Client: An isoleucine in a target loop sits amid this site, touched by the nanobody's CDR1, CDR2 and framework. The target is a bacterial addiction module toxin of the RelE/StbE family.

Target sequence: MNQYEIIVSKSAAKELSKLPKQVNNKIIKAILALSGDPRPNGAKKLRGISENWRIRIGDYRVIYAVADEILVVDIRKVGHRKDIYE

Starting nanobody: EVQLVESGGGLVQPGGSLRLSCAASGFTSLIIEVIGWVRRAPGKGEELVARLVIYSGTTYYADSVKGRFTISADISKNTAYLQMNSLRVEDTAVYYCARYIPNDSDPSVKNIWGQGTLVTVSS

Co-folded model of the target and the binder:
């Protein structure tokens, strides 16, 4: 199985830096796991023409794009479910 | 609006070298994050040959080309390159440049492809 390169948008990196340490650690673990499986159990493909996905970590959401042809996962948004509109 | 133009393909003997170029045109302002070269040979699916993450310099090479191919980019010219050395008959394929260009204003992530350039390695 190919390993995907994880890139993180500036917006997502900024949101990660605001999170409490325990939450940040859980989300980073989940993000890193996407390199081996960009569509884990519980991942939801978002509506639209792009290959965008969402995973849930407690009350938080991570929105990311997948470019399978060049093996890239791009972390687009990180936030609390009340602040993320799907 | 954004177009990729591959060039540098052609006919070459085994053991020879070619340099492929992938020029981006129509760009007004671009942060290119990832560049990839994908090849397609007759009777085979697509194979990611090389990938470059611009900001980190991180590269990936398929095992079939490691030590022979080098991906690079000239950011000032919006151009990526694939230096192909020690070419083999099995390297014969159409080579496509792919670029991942994130757009925070448009959630439609664009993985842009060129039209491809043919590389034929033959005696």

How do they meet?

Consultant: Numbered sequentially along each chain, that residue is target Ile70, and binder Val34, Leu48 and Arg51 rest against it. Binder Arg51 and Asp104 form salt bridges with target Glu5 and Arg76, respectively, while binder Tyr100 hydrogen-bonds to target Asp74. All the structures and outcomes here are computed predictions, untested by experiment.

Client: Each candidate mutates the best nanobody so far, the parent sequence, and is compared with it. What do L30D, S105D and N111L do?

Consultant: They make a far better predicted binder, which becomes the parent sequence. In CDR3, Asn111 hydrogen-bonds to target Glu69, whereas leucine lies against both Glu69 and Ile70. Binder positions 30 and 105 have no lasting contact before or after. Added hydrophobic packing is the likely reason, though no mutation is isolated.

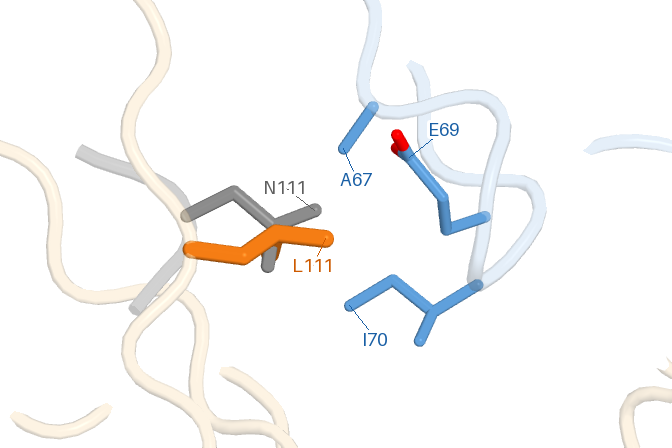
N111L beside target Ala67, Glu69 and Ile70, with the old side chain gray, the new one orange and target residues blue. Each close-up shows one of several predicted models, with close polar atoms joined by dashes; some don't hold up in repeat predictions, and the text doesn't count them.

Client: What about Y100K, P107T and L111N?

Consultant: This candidate comes out far behind in the prediction, with no reliable placement on the target. In the parent's CDR3, Tyr100 contacts target Ile7 and Asp74, Pro107 meets target Ile49, and Leu111 covers target Ile70. More polar replacements plausibly suit those isoleucines poorly.

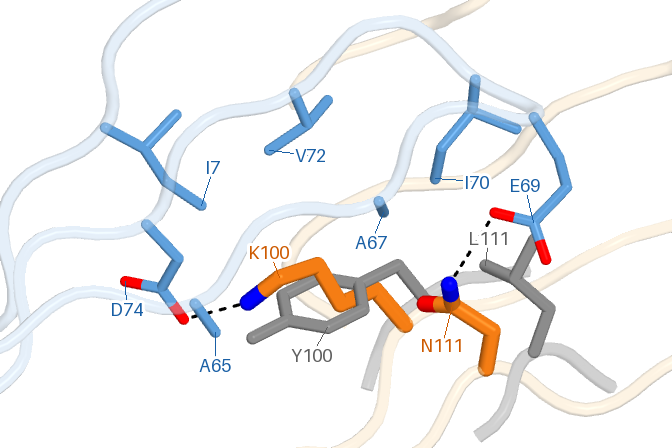
Y100K and L111N near target Ile7, Glu69, Ile70 and Asp74.

Client: And R51K, Y100G, P102A and P107K?

Consultant: These are predicted to diminish binding greatly, and the new contacts are uncertain. Arg51 in CDR2 links target Glu5 with the backbone of target Ile70 and Leu71, a network lysine's smaller tip may not span. Glycine also deletes the binder's Tyr100 ring, so the cause may be shared.

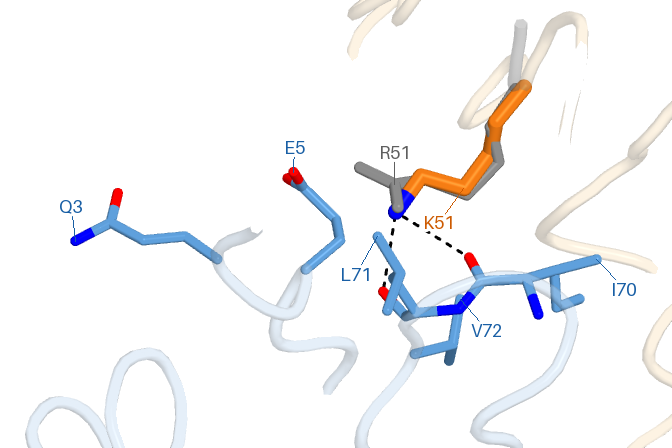
R51K with target Glu5, Ile70 and Leu71.

Client: How do R51S, T58Y and P107G fare?

Consultant: They give a much poorer predicted binder. Binder Ser51 only grazes target Ile70, losing arginine's salt bridge and hydrogen bonds. Gly107 gives up proline's contact with target Ile49, and neighbouring CDR3 hydrogen bonds to target Ser50 disappear. Binder Tyr58 gains packing against target Glu5, apparently too little compensation.

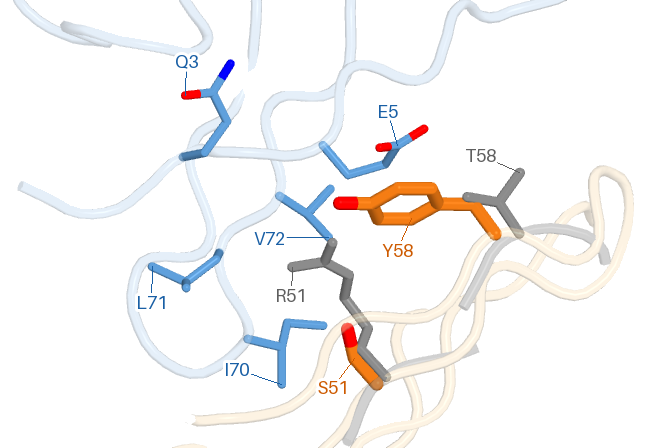
R51S and T58Y beside target Glu5, Ile70 and Leu71.

Client: Suppose the mutations are V34I, R51K, D104Y and P107V?

Consultant: The prediction puts that candidate behind. Binder Lys51 keeps the hydrogen bonds to the target backbone but loses the Glu5 salt bridge, suggesting charge alone cannot replace arginine. Ile34 in CDR1 trades target Ile70 for Glu5. In CDR3, Tyr104 merely brushes target Arg76, and Val107 makes no stable contact.

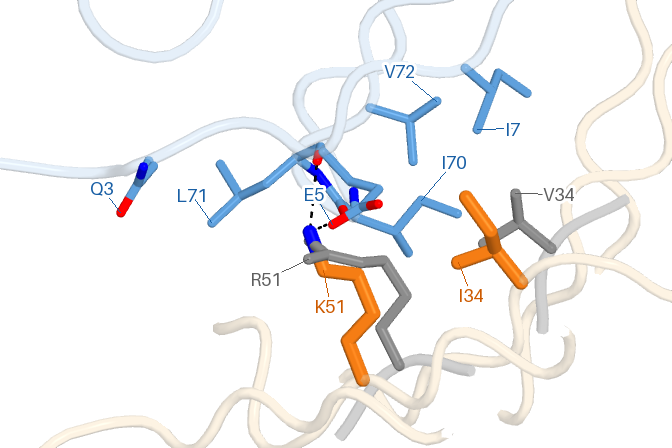
R51K and V34I among target Glu5, Ile70, Leu71 and Val72.

Client: What happens with V34W, R51F, P102Y and S108E?

Consultant: Predicted binding diminishes sharply, and no dependable arrangement emerges. Binder Val34 fits against target Ile70 and Val72, where tryptophan may be too bulky. Phenylalanine cannot supply arginine's polar bonds, and the parent's Ser108, which hydrogen-bonds to the backbone of target Ser50, is replaced too.

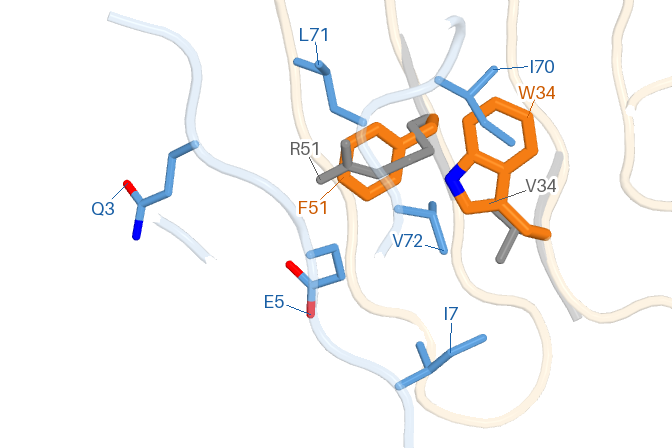
R51F and V34W laid onto the parent's pose, near target Glu5, Ile70 and Val72.

Client: And with V34N, R51N, P102F and P107W?

Consultant: This is a far poorer predicted binder, without a trustworthy pose. Asparagine is polar where binder Val34 meets hydrophobic side chains, and probably too short to stand in for Arg51. Replacing both prolines may also reshape CDR3 near target Ile49 and Asn52.

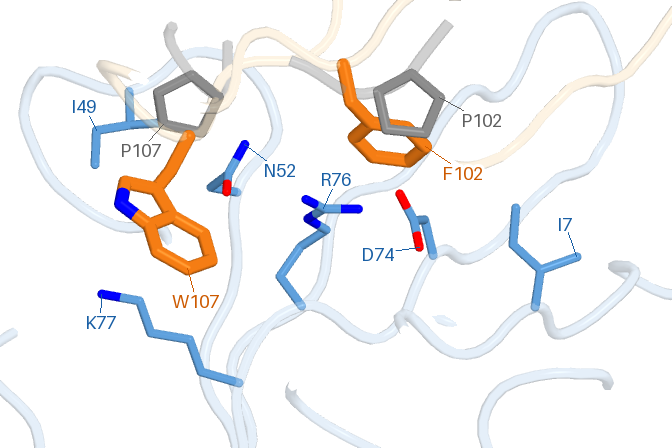
P107W and P102F overlaid on the parent's pose, with target Ile49, Asn52, Asp74 and Arg76.

Client: Where do V34F, R51W, T58V and D104F land?

Consultant: Far behind in the prediction, with the complex unresolved. The parent's salt bridges to target Glu5 and Arg76 both become impossible, and I suspect rings at binder positions 34 and 51 crowd target Ile70.

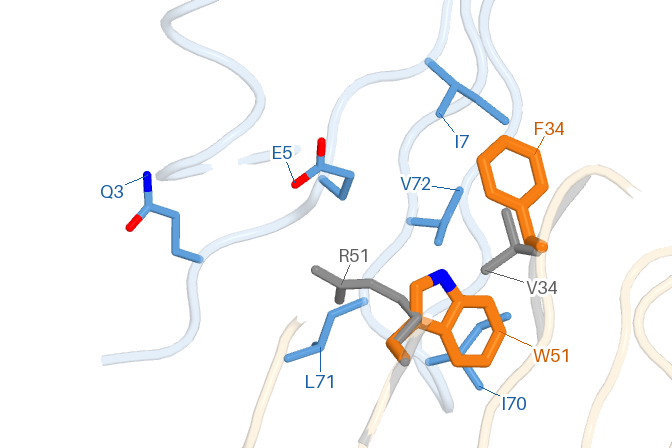
R51W and V34F placed on the parent's pose, beside target Glu5, Ile70 and Val72.

Client: What of E33I, P102Y, V109Q and L111K?

Consultant: Together they are predicted to diminish binding substantially. Val109 in CDR3 shares a backbone hydrogen bond with target Ser50 and nestles against target Glu51, Ala65, Val66 and Ala67; glutamine retains only Ala65. Binder Lys111 gains a salt bridge to target Glu69 but leaves Ile70. The lost packing seems to outweigh that bridge and binder Ile33's closer contact with target Ile7.

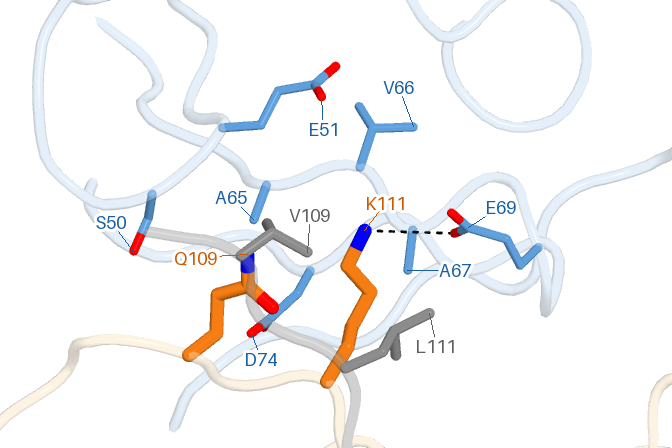
V109Q and L111K near target Ser50, Ala65 and Glu69, with the parent laid onto the new pose.

Client: How about E33D, V53L and L111H?

Consultant: That candidate is a poorer predicted binder. Binder His111 touches target Ala67 instead of Glu69 and Ile70, and framework Glu46 ends up near target Glu69, where like charges may repel. Leu53 in CDR2 adds contact with target Glu5, while Asp33 in CDR1 loses a faint touch on target Ile7.

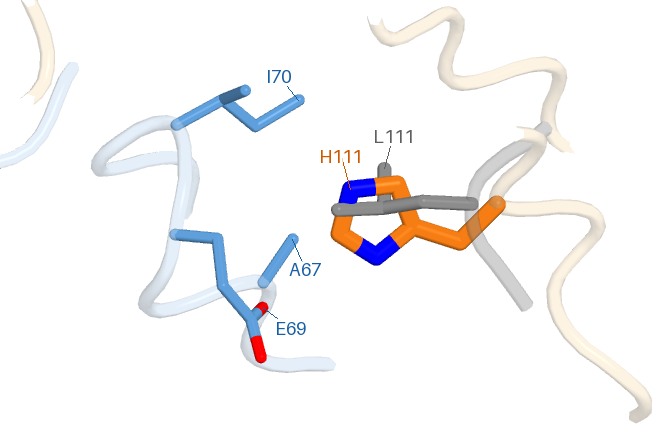
L111H with target Ala67, Glu69 and Ile70.

Client: What follows from R51Y, V53H and V109Q?

Consultant: The candidate falls far behind in the prediction and has no settled pose. The binder loses its Arg51 charge opposite target Glu5. Its two valines, which meet target Ile7 and the Ala65 to Ala67 stretch, become larger and more polar, probably a mismatch for those surfaces.

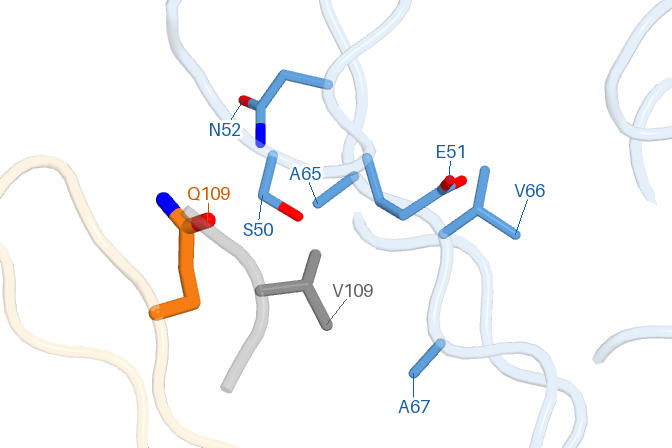
V109Q superimposed on the parent's pose, by target Ser50, Ala65, Val66 and Ala67.

Client: And from E33D, R51G, Y100M and V109A?

Consultant: A much poorer predicted binder results, whose contacts cannot be assigned. Glycine removes the side chain bridging to target Glu5, methionine lacks the hydroxyl for target Asp74, and alanine offers less surface to target Ala65 through Ala67. Any of these could contribute.

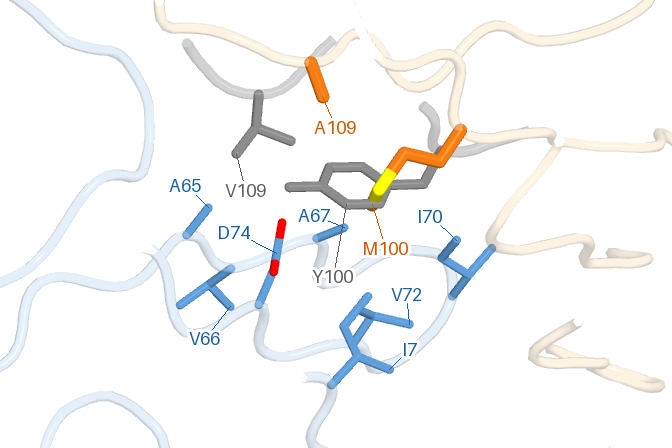
V109A and Y100M on the parent's pose, with target Ile7, Ala65, Ala67 and Asp74.

Client: How do T58Y, D104E and L111Y compare?

Consultant: They come out behind in the prediction. Binder Tyr111 keeps leucine's partners, adds target Ala67, and hydrogen-bonds to the backbone of target Asp68 and Glu69. Binder Tyr58 leans on target Glu5, while Glu104 loses the salt bridge to target Arg76. With gains alongside losses, the contacts don't clearly explain the outcome.

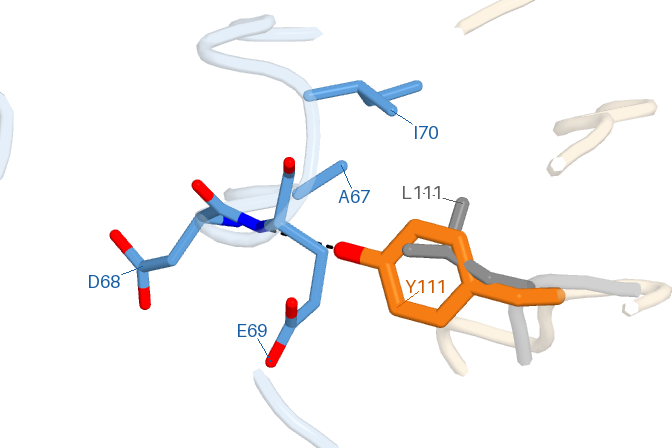
L111Y beside target Ala67, Asp68, Glu69 and Ile70.

Client: What is the effect of E33F, R51L, P102D and P107N?

Consultant: Binding is predicted to diminish steeply, leaving no convincing placement. Leucine cannot reproduce binder Arg51's polar bonds, and binder Asp102 might repel target Asp74, which the original proline just brushes.

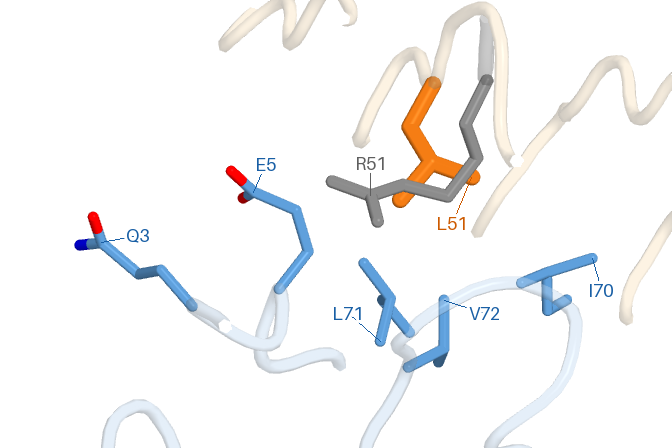
R51L near target Glu5, Ile70 and Leu71.

Client: And V34L, R51E, D104A and S108N?

Consultant: The prediction leaves this candidate far behind, its orientation uncertain. Binder Glu51 would put a negative charge where arginine pairs with target Glu5, so repulsion is a reasonable guess. The other mutations alter residues facing target Val72, Arg76 and Ser50 and may matter too.

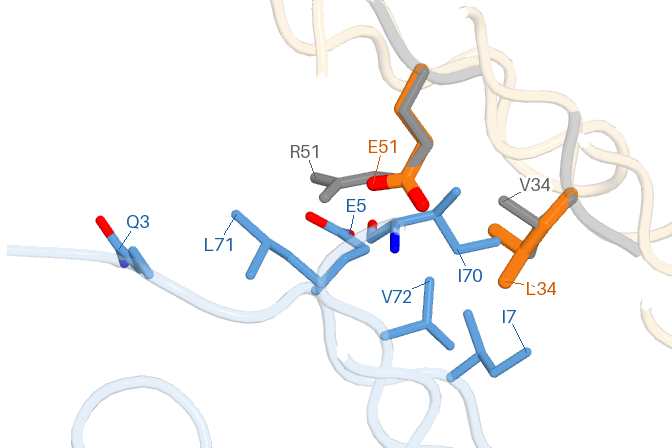
R51E and V34L set onto the parent's pose, with target Glu5, Ile70 and Val72.

Client: What about I101L, P102S, N103Q and D104G?

Consultant: These are predicted to boost binding, and the candidate becomes the parent sequence. In CDR3, Asp104's salt bridge to target Arg76 gives way to a hydrogen bond from the Gly104 backbone. Binder Ser102 and Gln103 graze that arginine, and Leu101 has no steady partner. Binder Tyr100 gains target Ala67 and Ile70, and binder Asp105 reaches target Ser11, although some contacts with target Ile49 and Ser50 go. A more flexible loop may settle better, but the credit belongs to the group.

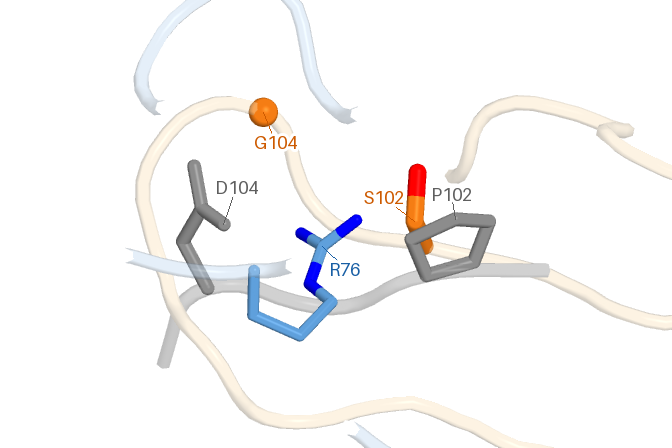
D104G and P102S by target Arg76, with the previous parent laid onto the new pose.

Client: How do V53W, T58Y, P107G and L111H do?

Consultant: They yield a far poorer predicted binder, with no reliable pose. Tryptophan may overfill the space where binder Val53 meets target Glu5 and Ile7. Glycine could loosen CDR3 where Pro107 contacts target Asn52 and Arg76, and histidine may cover target Ile70 less well than leucine.

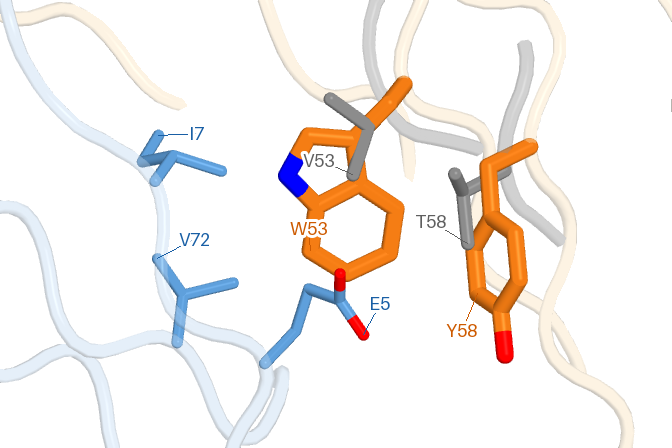
V53W and T58Y laid onto the parent's pose, near target Glu5, Ile7 and Val72.

Client: Which candidate ranks highest overall?

Consultant: The one carrying L30D, I101L, P102S, N103Q, D104G, S105D and N111L. It is a far better predicted binder than the start, with a confidently modelled interface.

Its sequence: EVQLVESGGGLVQPGGSLRLSCAASGFTSDIIEVIGWVRRAPGKGEELVARLVIYSGTTYYADSVKGRFTISADISKNTAYLQMNSLRVEDTAVYYCARYLSQGDDPSVKLIWGQGTLVTVSS

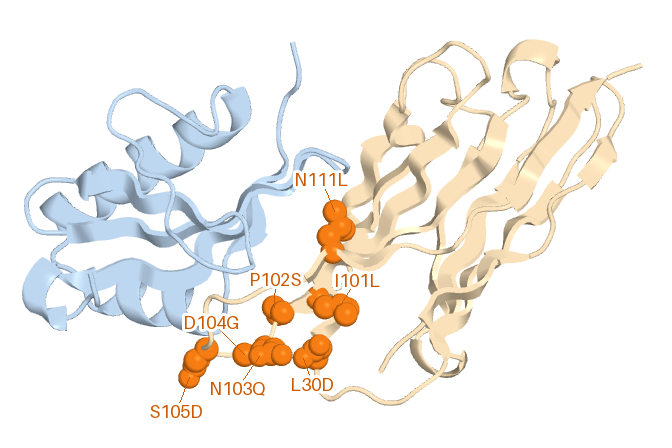
The whole final complex, with the target pale blue, the binder pale orange and side chains that differ from the start as orange spheres.

Client: So what does this target want from a binder?

Consultant: The predictions favor hydrophobic cover around target Ile70, supplied by binder Val34, Leu48, Tyr100 and Leu111, with the tyrosine also bonding to target Asp74. They favor arginine at binder position 51, reaching both target Glu5 and the backbone of Ile70 and Leu71, and a compact valine at 53. In CDR3, they favor Pro107 and Val109, whose backbones bond to target Asn52 and Ser50, and a loop offering the backbone of Gly104 and Asp106 to target Arg76, where a salt bridge appears dispensable.

They argue against replacing binder Arg51 or Tyr100, enlarging positions 34 and 53, or putting polar side chains at 109 and 111. Because the mutations always come in groups, each preference remains an inference.